The target is the tRNA threonylcarbamoyladenosine biosynthesis protein TsaE: MNFGSHETTGPDQTRHIGNTLGKTLSGGEVLAITGDLGAGKTCLIQGIAQGLGIASSDITSPTFTLIHEHEGRIPLFHIDLYRLEKPTEVEAIGLEEYFSRDGVTAIEWAERATPLLPQNRVDITLSHEGGNNRRITITKKGEL

The starting binder is an antibody Fv: VH: EVTLKESGPALVKPTQTLTLTCTFSGFSLSESNGEVGWIRQPPGKALEWLANILWVDIEFYNPSLKNRLTISKDTSKNQVVLTMTNMDPVDTATYYCARRTNEGFDVWGQGTMVTVSS VL: DIQMTQSPSSLSASVGDRVTITCLASEDVDGRLAWYQQKPGKAPKLLIYAADNLESGVPSRFSGSGSGTDYTLTISSLQPEDFATYYCIQGFSSSLTFGGGTKVEIK

Predicted complex (target, then binder):
């Protein structure tokens, strides 16, 4: 996995970082993705999906449906918690079912699920650095 | 094939409670991405969103109407029910139910006209 | 609530014209915007989702663009069947809001 801090100047570079990460995934990983609006979270997940053999054009944010499932060399469970403001709503989704399945769980707006996230996970933070520039920080949590 | 159909009274008196049923087929709210919403349109006016209900126990309501609306589901019957209290002539509209996906409201019922008058 | 300001409220155009309709959101909606077409007496029909993705079965003369707060629906060459009312909707917040609509009429 490409742990550390990465700087990007556009969406192609963000997708490339995601692609590099996606190629290293073996299943069971939880990717907790945080960052402000427009920071490139869905773009990063498009890259991850490419690394799993999923067409990036199939990846749109599941903000409305909350959860999208995709088939690749391992399944991708793409989750977006933006609509959920209450802890009881996040609990109602049943995130733990996805953590126990043989796939990769990628969660946008993951800060809304903090008490439910497994201790062993990958935290990914995206931030704006002016213009089209972004910083992407990939951090191991616990033992992977 | 996905279909939805609205049913309920065509005429309601002021102050009464409106109850509308959406019966659908070709999908299920017991699956991980099932969502149904209600939208209304007064004659000659814009669309107005009312409420959505998800496959999980989550409901969203238009904040300006929140105190008057209740949405519920019966997943075994493929039905969603909207209740709107204290009806007024300004609530005269065509009421639609529609399936929501990540793409938006992709399949709509034909709509049912509800008139509120004495 | 995120308010959607749609313009123009109506327009007259001829077959073959390029038509542009805009929606301005009161807050950034991160491309979570859809466009609908509605003909008299009919339910709305989804045209464009996620700002710029064409719904299956929708003619390629329809296109969407924009980001942030500013979004545009374009009809590159207006056809007789395109005379209708068009709505945008933001789906970013848990409280969905439609634009006021744009009626496209035959000149």

The site is mostly loop. Target Phe64, Thr65 and Leu66 lie against the heavy chain, as do Arg83, Leu84 and a helix bearing Glu89 and Ala92. The light chain covers target Leu37, Thr63, Asp80 and Tyr82. Numbering runs sequentially along each chain. All structures and binding effects here are computed, and none has been measured.

## Heavy-chain Phe60Leu

Heavy-chain Phe60, in CDR-H2, rests on target Arg83 and Leu84. Introduce leucine and what you get is a decline in predicted binding. The mutant has no reliable pose, so loss of a broad aromatic face is only a plausible cause. The start remains the working design.

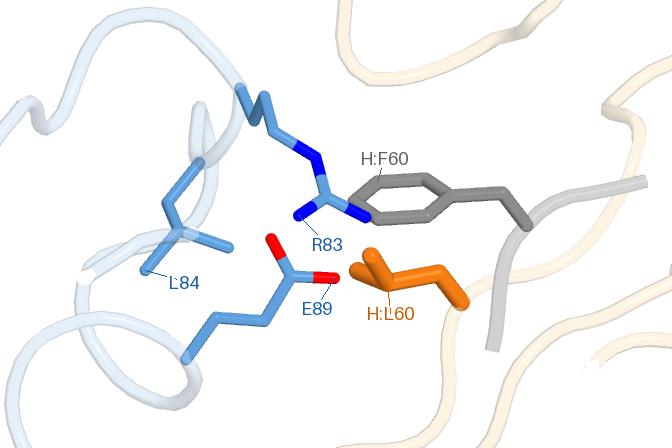
Heavy-chain Phe60Leu, old side chain gray and new orange, with target Arg83, Leu84 and Glu89 in blue. The close-ups each come from a single predicted structure, whose polar contacts are dashed; the text goes by what most predictions agree on, which may be fewer bonds.

## Light-chain Ser94Trp

Light-chain Ser94, in CDR-L3, grazes target Arg83 and Glu85. With tryptophan there, engagement with the target likely fades. The complex cannot be placed with confidence, though the indole may simply be too bulky. Serine stays.

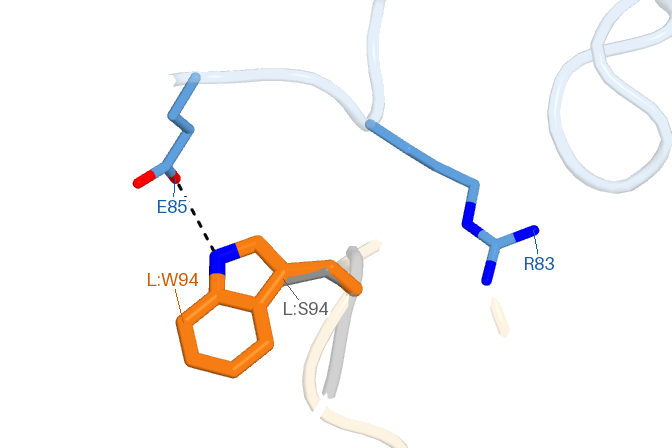
Light-chain Ser94Trp beside target Arg83 and Glu85.

## Heavy-chain Phe60Trp

This swap enlarges the heavy-chain Phe60 ring, over target Arg83 and Leu84, to tryptophan. Checked in silico, it looks like an upgrade. The indole keeps both contacts and reaches target Glu89, adding packing and a hydrogen bond that a phenyl ring cannot donate, which probably explains the gain. Heavy-chain Trp55 and Val56 also pick up target Ile67 and Ile93, respectively, and light-chain Arg32 meets target Tyr82. Trp60 joins the working design.

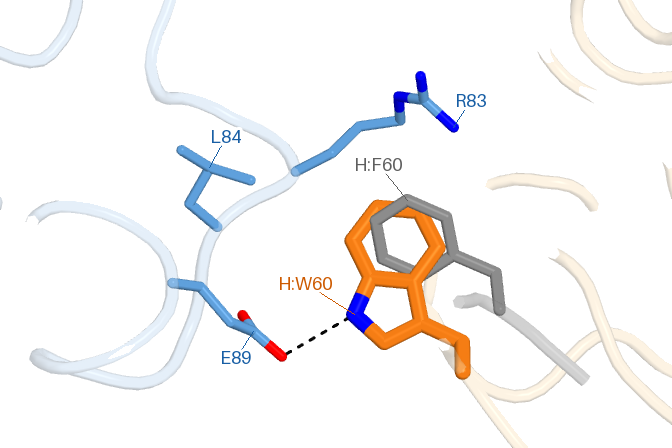
Heavy-chain Phe60Trp with target Arg83, Leu84 and Glu89.

## Light-chain Asp30Ile

Light-chain Asp30, in CDR-L1, leans on target Leu37. The computed binding call for isoleucine is a loss. Ile30 touches the same leucine, and light-chain Arg32 even gains a hydrogen bond to target Thr63, so the contacts do not explain the result. Aspartate is kept.

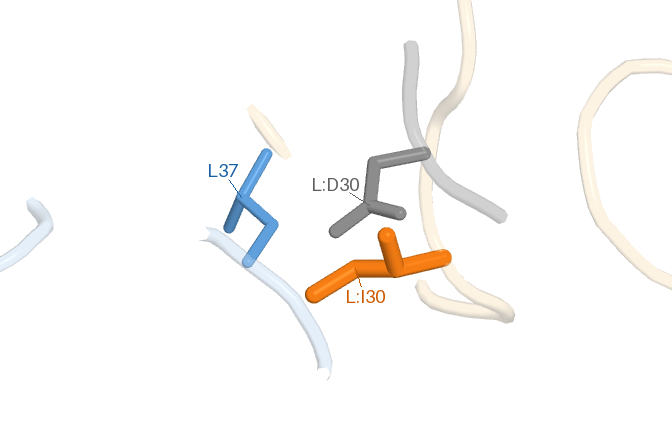
Light-chain Asp30Ile next to target Leu37.

## Heavy-chain Arg100Lys

Heavy-chain Arg100, in CDR-H3, sits against target Phe64, close to the positive charge of target Arg83. If it becomes lysine, binding is likely to be poorer. Lys100 keeps the packing and hydrogen-bonds to the target Phe64 backbone, but light-chain Arg32 leaves target Tyr82. The swap seems to cost a contact without relieving the repulsion, and it is dropped.

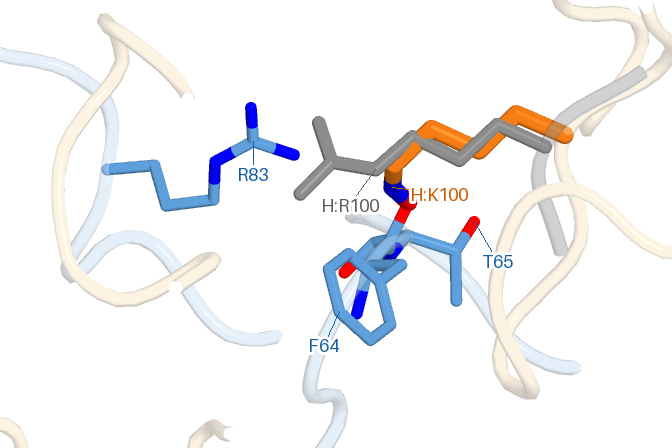
Heavy-chain Arg100Lys with target Phe64, Thr65 and Arg83, the old binder overlaid on the new pose.

## Light-chain Asp30Met

Introduce methionine for light-chain Asp30, against target Leu37, and predicted binding declines. That contact persists, while light-chain Arg32 loses target Tyr82. With isoleucine also faring worse, this position may prefer a polar or acidic residue despite its greasy neighbour. The working design is unchanged.

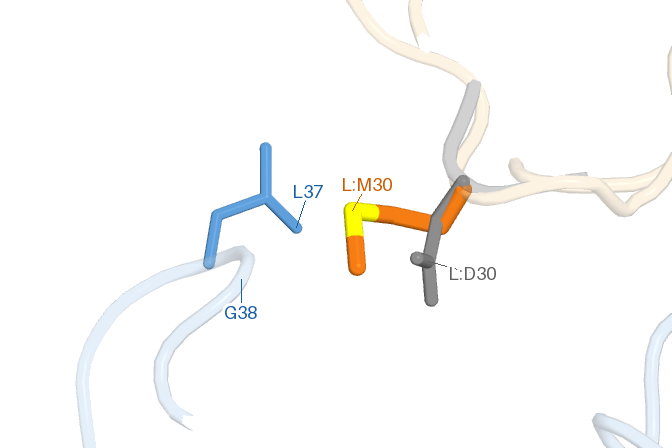
Light-chain Asp30Met with target Leu37 and Gly38, the old binder overlaid on the new pose.

## Heavy-chain Glu103Thr

Heavy-chain Glu103, in CDR-H3, lies against target Phe64. The threonine mutant's engagement likely remains steady. The shorter side chain only brushes that ring, while light-chain Arg32 gains target Pro62. Either the changes offset each other or neither matters much. Glutamate stays.

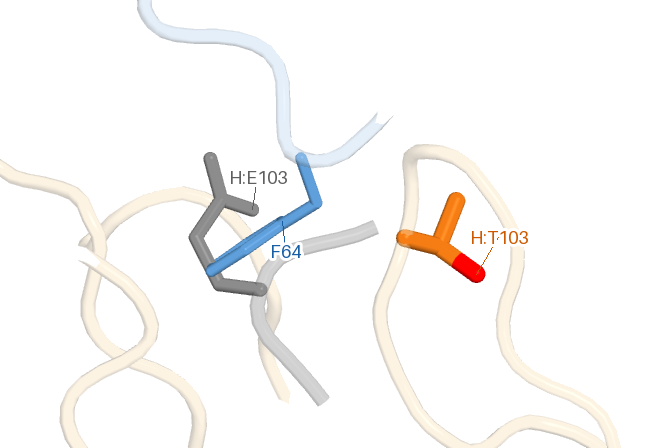
Heavy-chain Glu103Thr with target Phe64, the old binder overlaid on the new pose.

## Heavy-chain Leu54Phe

Heavy-chain Leu54, in CDR-H2, meets target Leu66. Checked in silico, phenylalanine looks like a major downgrade. No trustworthy pose emerges, but a rigid ring may not fit where two leucines meet. Leucine is retained.

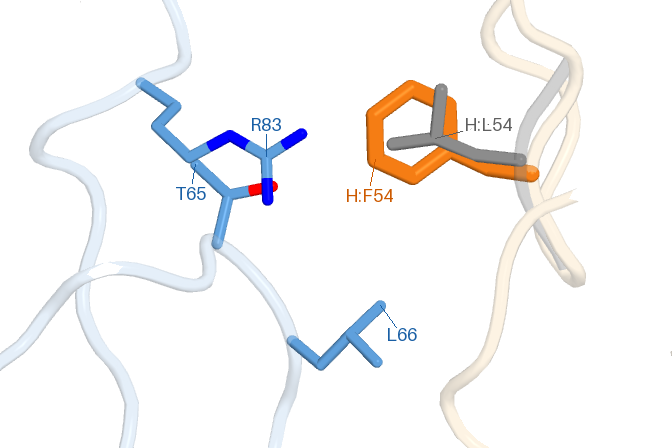
Heavy-chain Leu54Phe with target Thr65, Leu66 and Arg83.

## Heavy-chain Trp60Tyr

Heavy-chain Trp60 covers target Arg83, Leu84 and Glu89, hydrogen-bonding to the last. The computed call for tyrosine is a large loss. There is no dependable pose to inspect. Tyrosine can also donate a hydrogen bond, so the size and geometry of the indole probably matter. Tryptophan stays.

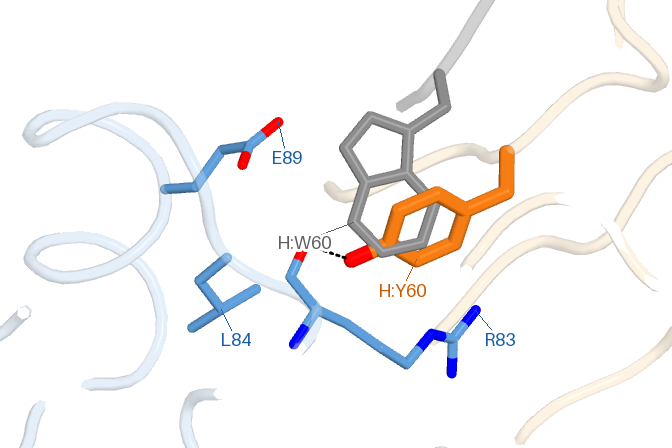
Heavy-chain Trp60Tyr with target Arg83, Leu84 and Glu89.

## Heavy-chain Arg100Phe

Heavy-chain Arg100 still touches target Phe64 with its charge near target Arg83. If phenylalanine replaces it, binding is likely to be far better. The ring packs against both residues. Heavy-chain Trp55 gains target Ile93, and light-chain Arg32 gains target Pro62 and a hydrogen bond to the target Thr63 backbone. Unlike lysine, phenylalanine removes the like charge and offers an aromatic face suited to both neighbours, the probable source of the gain. Phe100 joins Trp60 in the working design.

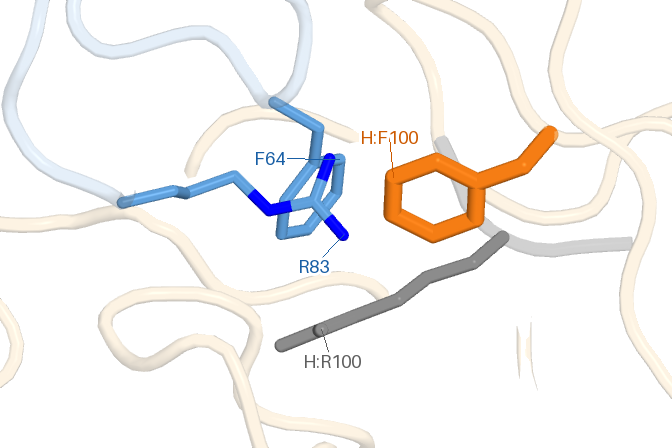
Heavy-chain Arg100Phe with target Phe64 and Arg83.

## Light-chain Arg32Gln

Light-chain Arg32, in CDR-L1, contacts target Pro62, Phe64 and Tyr82, hydrogen-bonds to the target Thr63 backbone and forms a salt bridge with target Asp80. With glutamine, engagement likely fades sharply. Gln32 holds only Thr63, and contacts loosen across both chains, including the hydrogen bond from the light-chain Gly91 backbone to target Tyr82. Arginine's reach and charge appear to anchor this region, and it stays.

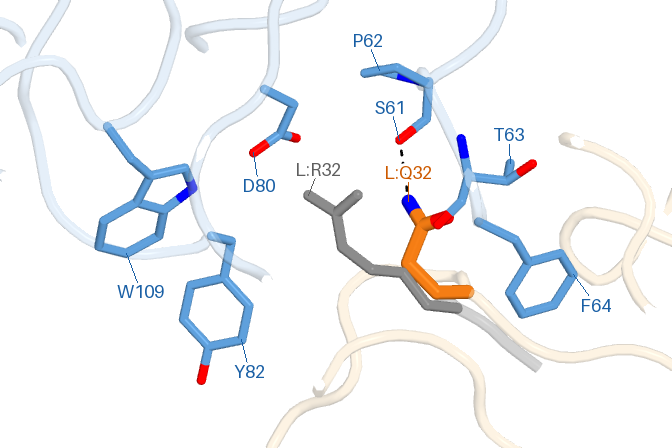
Light-chain Arg32Gln among target residues including Pro62, Thr63, Phe64, Asp80 and Tyr82.

## Light-chain Leu96Glu

Light-chain Leu96, in CDR-L3, only just reaches target Arg83. Introduce glutamate and you get a decline in modelled binding. Glu96 forms a salt bridge with that arginine, but heavy-chain Trp60 loses its packing against target Glu89, and light-chain Gly91 and Phe92 lose target Tyr82 and Trp109, respectively. The ion pair apparently does not repay the disruption, so leucine remains.

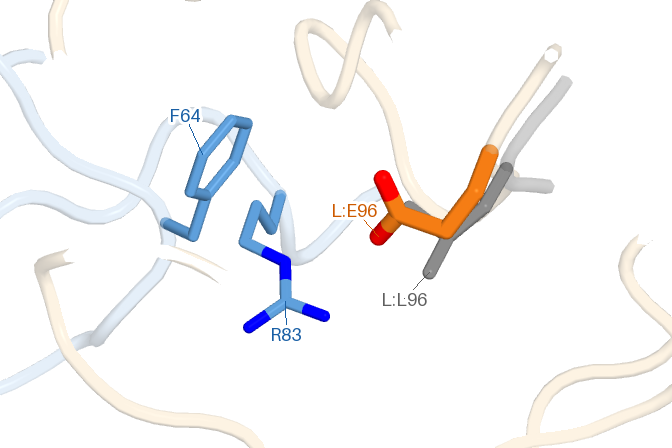
Light-chain Leu96Glu with target Phe64 and Arg83.

## Light-chain Leu96Asn

Here light-chain Leu96, at the fringe of target Arg83, becomes asparagine. This mutant's engagement likely weakens. Asn96 makes no lasting target contact, and light-chain Ala34, Gly91 and Phe92 lose target Phe64, Tyr82 and Leu37, respectively. Leucine may support the neighbouring loops, and it is kept.

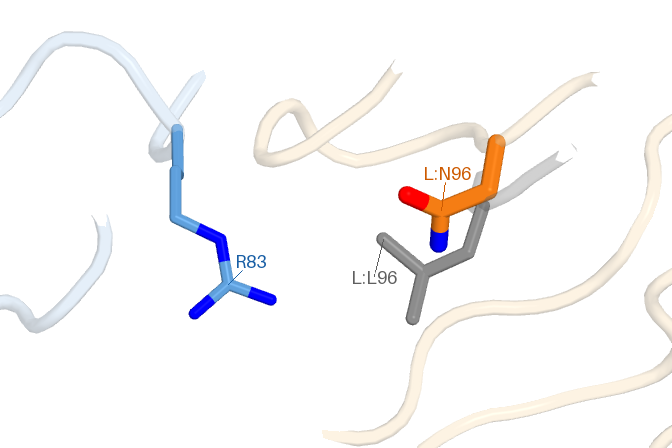
Light-chain Leu96Asn near target Arg83.

## Heavy-chain Ile58Arg

Heavy-chain Ile58, in CDR-H2, lies along the target helix at Glu89 and Ala92. Checked in silico, arginine looks like a severe downgrade. It forms a salt bridge with target Glu89 but gives up Ala92. Heavy-chain Trp60 loses its hydrogen bond to that glutamate, and heavy-chain Asn33 and Trp55 slip off target Thr65 and Leu66. Arginine may compete with Trp60 while spoiling the packing. Isoleucine stays.

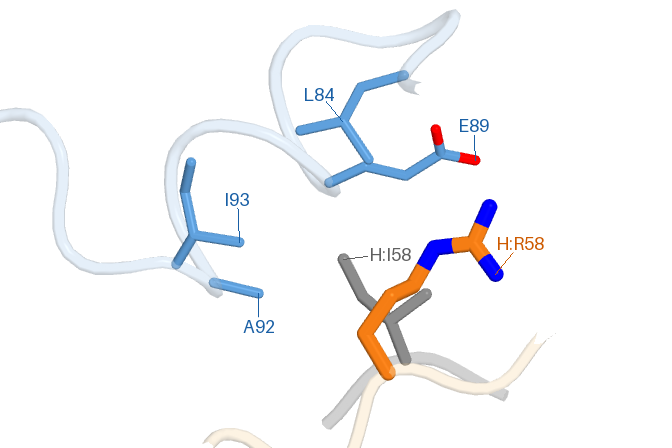
Heavy-chain Ile58Arg with target Leu84, Glu89, Ala92 and Ile93.

## Light-chain Leu96Arg

Arginine now replaces light-chain Leu96, which skims target Arg83. The predicted binding call is a large loss. The two positive charges sit close together, and heavy-chain Asn33, Trp55 and Phe100 lose target Thr65, Ile93 and Arg83, respectively. Repulsion probably compounds the cost of removing leucine, and the swap is dropped.

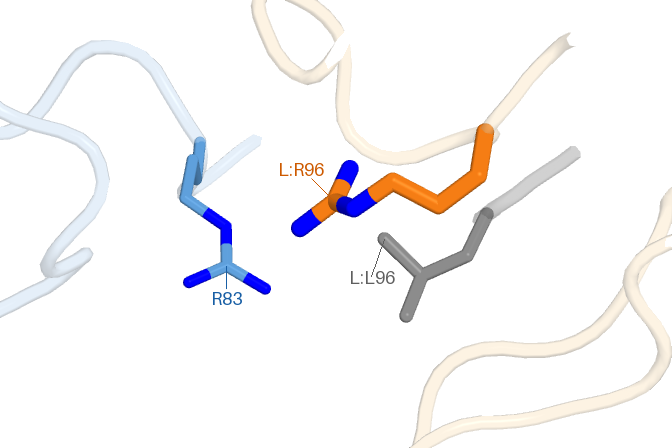
Light-chain Leu96Arg near target Arg83.

## Heavy-chain Ser32Glu

Heavy-chain Ser32, in CDR-H1, hydrogen-bonds to target Tyr98. If it becomes glutamate, binding is likely to be better. Glu32 keeps that bond and extends onto target Ile67 and Glu69. The added packing seems to outweigh having two acids close together. Glu32 enters the working design.

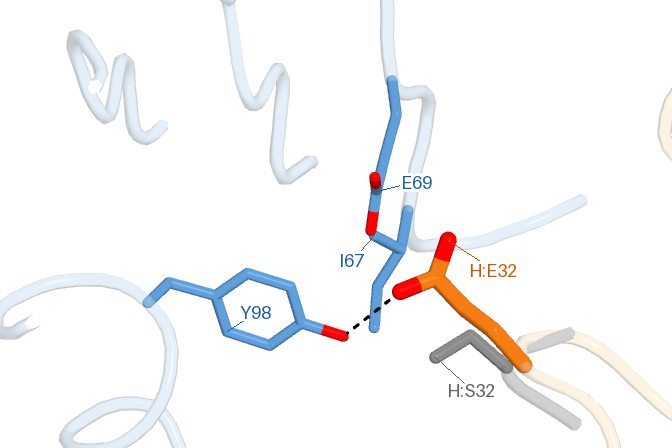
Heavy-chain Ser32Glu with target Ile67, Glu69 and Tyr98.

## Heavy-chain Asn102Phe

Heavy-chain Asn102, in CDR-H3, contacts target Thr63 and Thr65 and shares a backbone-to-backbone hydrogen bond with target Phe64. Introduce phenylalanine and predicted binding falls. All those contacts survive, though light-chain Phe92 loses target Tyr82. The local contacts offer no clear cause, but the extra bulk may shift the Fv. Asparagine stays.

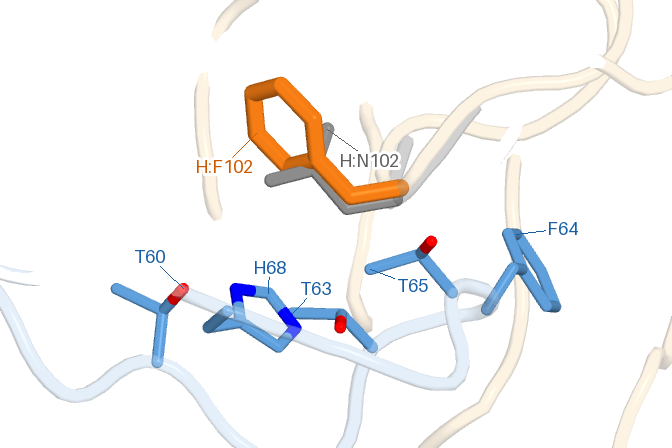
Heavy-chain Asn102Phe with target Thr60, Thr63, Phe64, Thr65 and His68.

## The final design

The best design carries heavy-chain Ser32Glu, Phe60Trp and Arg100Phe, and is predicted to bind far better than the start: VH: EVTLKESGPALVKPTQTLTLTCTFSGFSLSEENGEVGWIRQPPGKALEWLANILWVDIEWYNPSLKNRLTISKDTSKNQVVLTMTNMDPVDTATYYCARFTNEGFDVWGQGTMVTVSS VL: DIQMTQSPSSLSASVGDRVTITCLASEDVDGRLAWYQQKPGKAPKLLIYAADNLESGVPSRFSGSGSGTDYTLTISSLQPEDFATYYCIQGFSSSLTFGGGTKVEIK

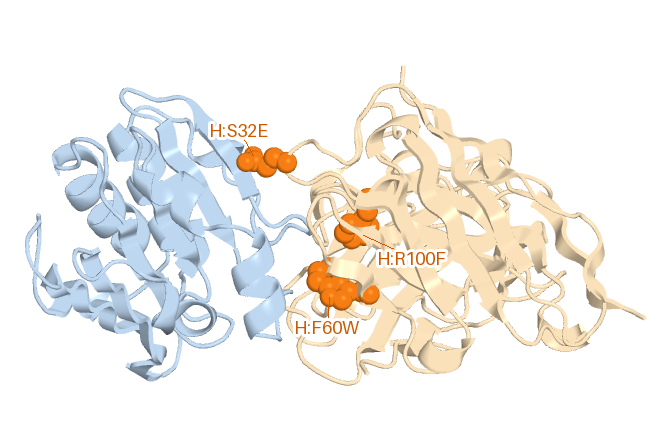
The final complex, target pale blue and binder pale orange, with side chains that differ from the start as orange spheres.

The predictions favor aromatic surfaces around target Arg83, which also pairs with heavy-chain Glu35. Phenylalanine at heavy-chain 100 spans that arginine and target Phe64, while tryptophan at heavy-chain 60 extends to target Leu84 and Glu89. They also favor light-chain Arg32 for target Asp80 and its surroundings, and heavy-chain Glu32 for its reach to target Ile67 and Tyr98. Aliphatic residues are preferred at heavy-chain 54 and 58 and light-chain 96, as are the small polar heavy-chain Asn102 and light-chain Asp30.

They argue against positive charge near target Arg83, smaller side chains at heavy-chain 60, and bulky rings at heavy-chain 54 and 102 or light-chain 94. They also disfavor adding a salt bridge at the expense of existing contacts, since both new ion pairs come with lost packing and poorer predicted binding.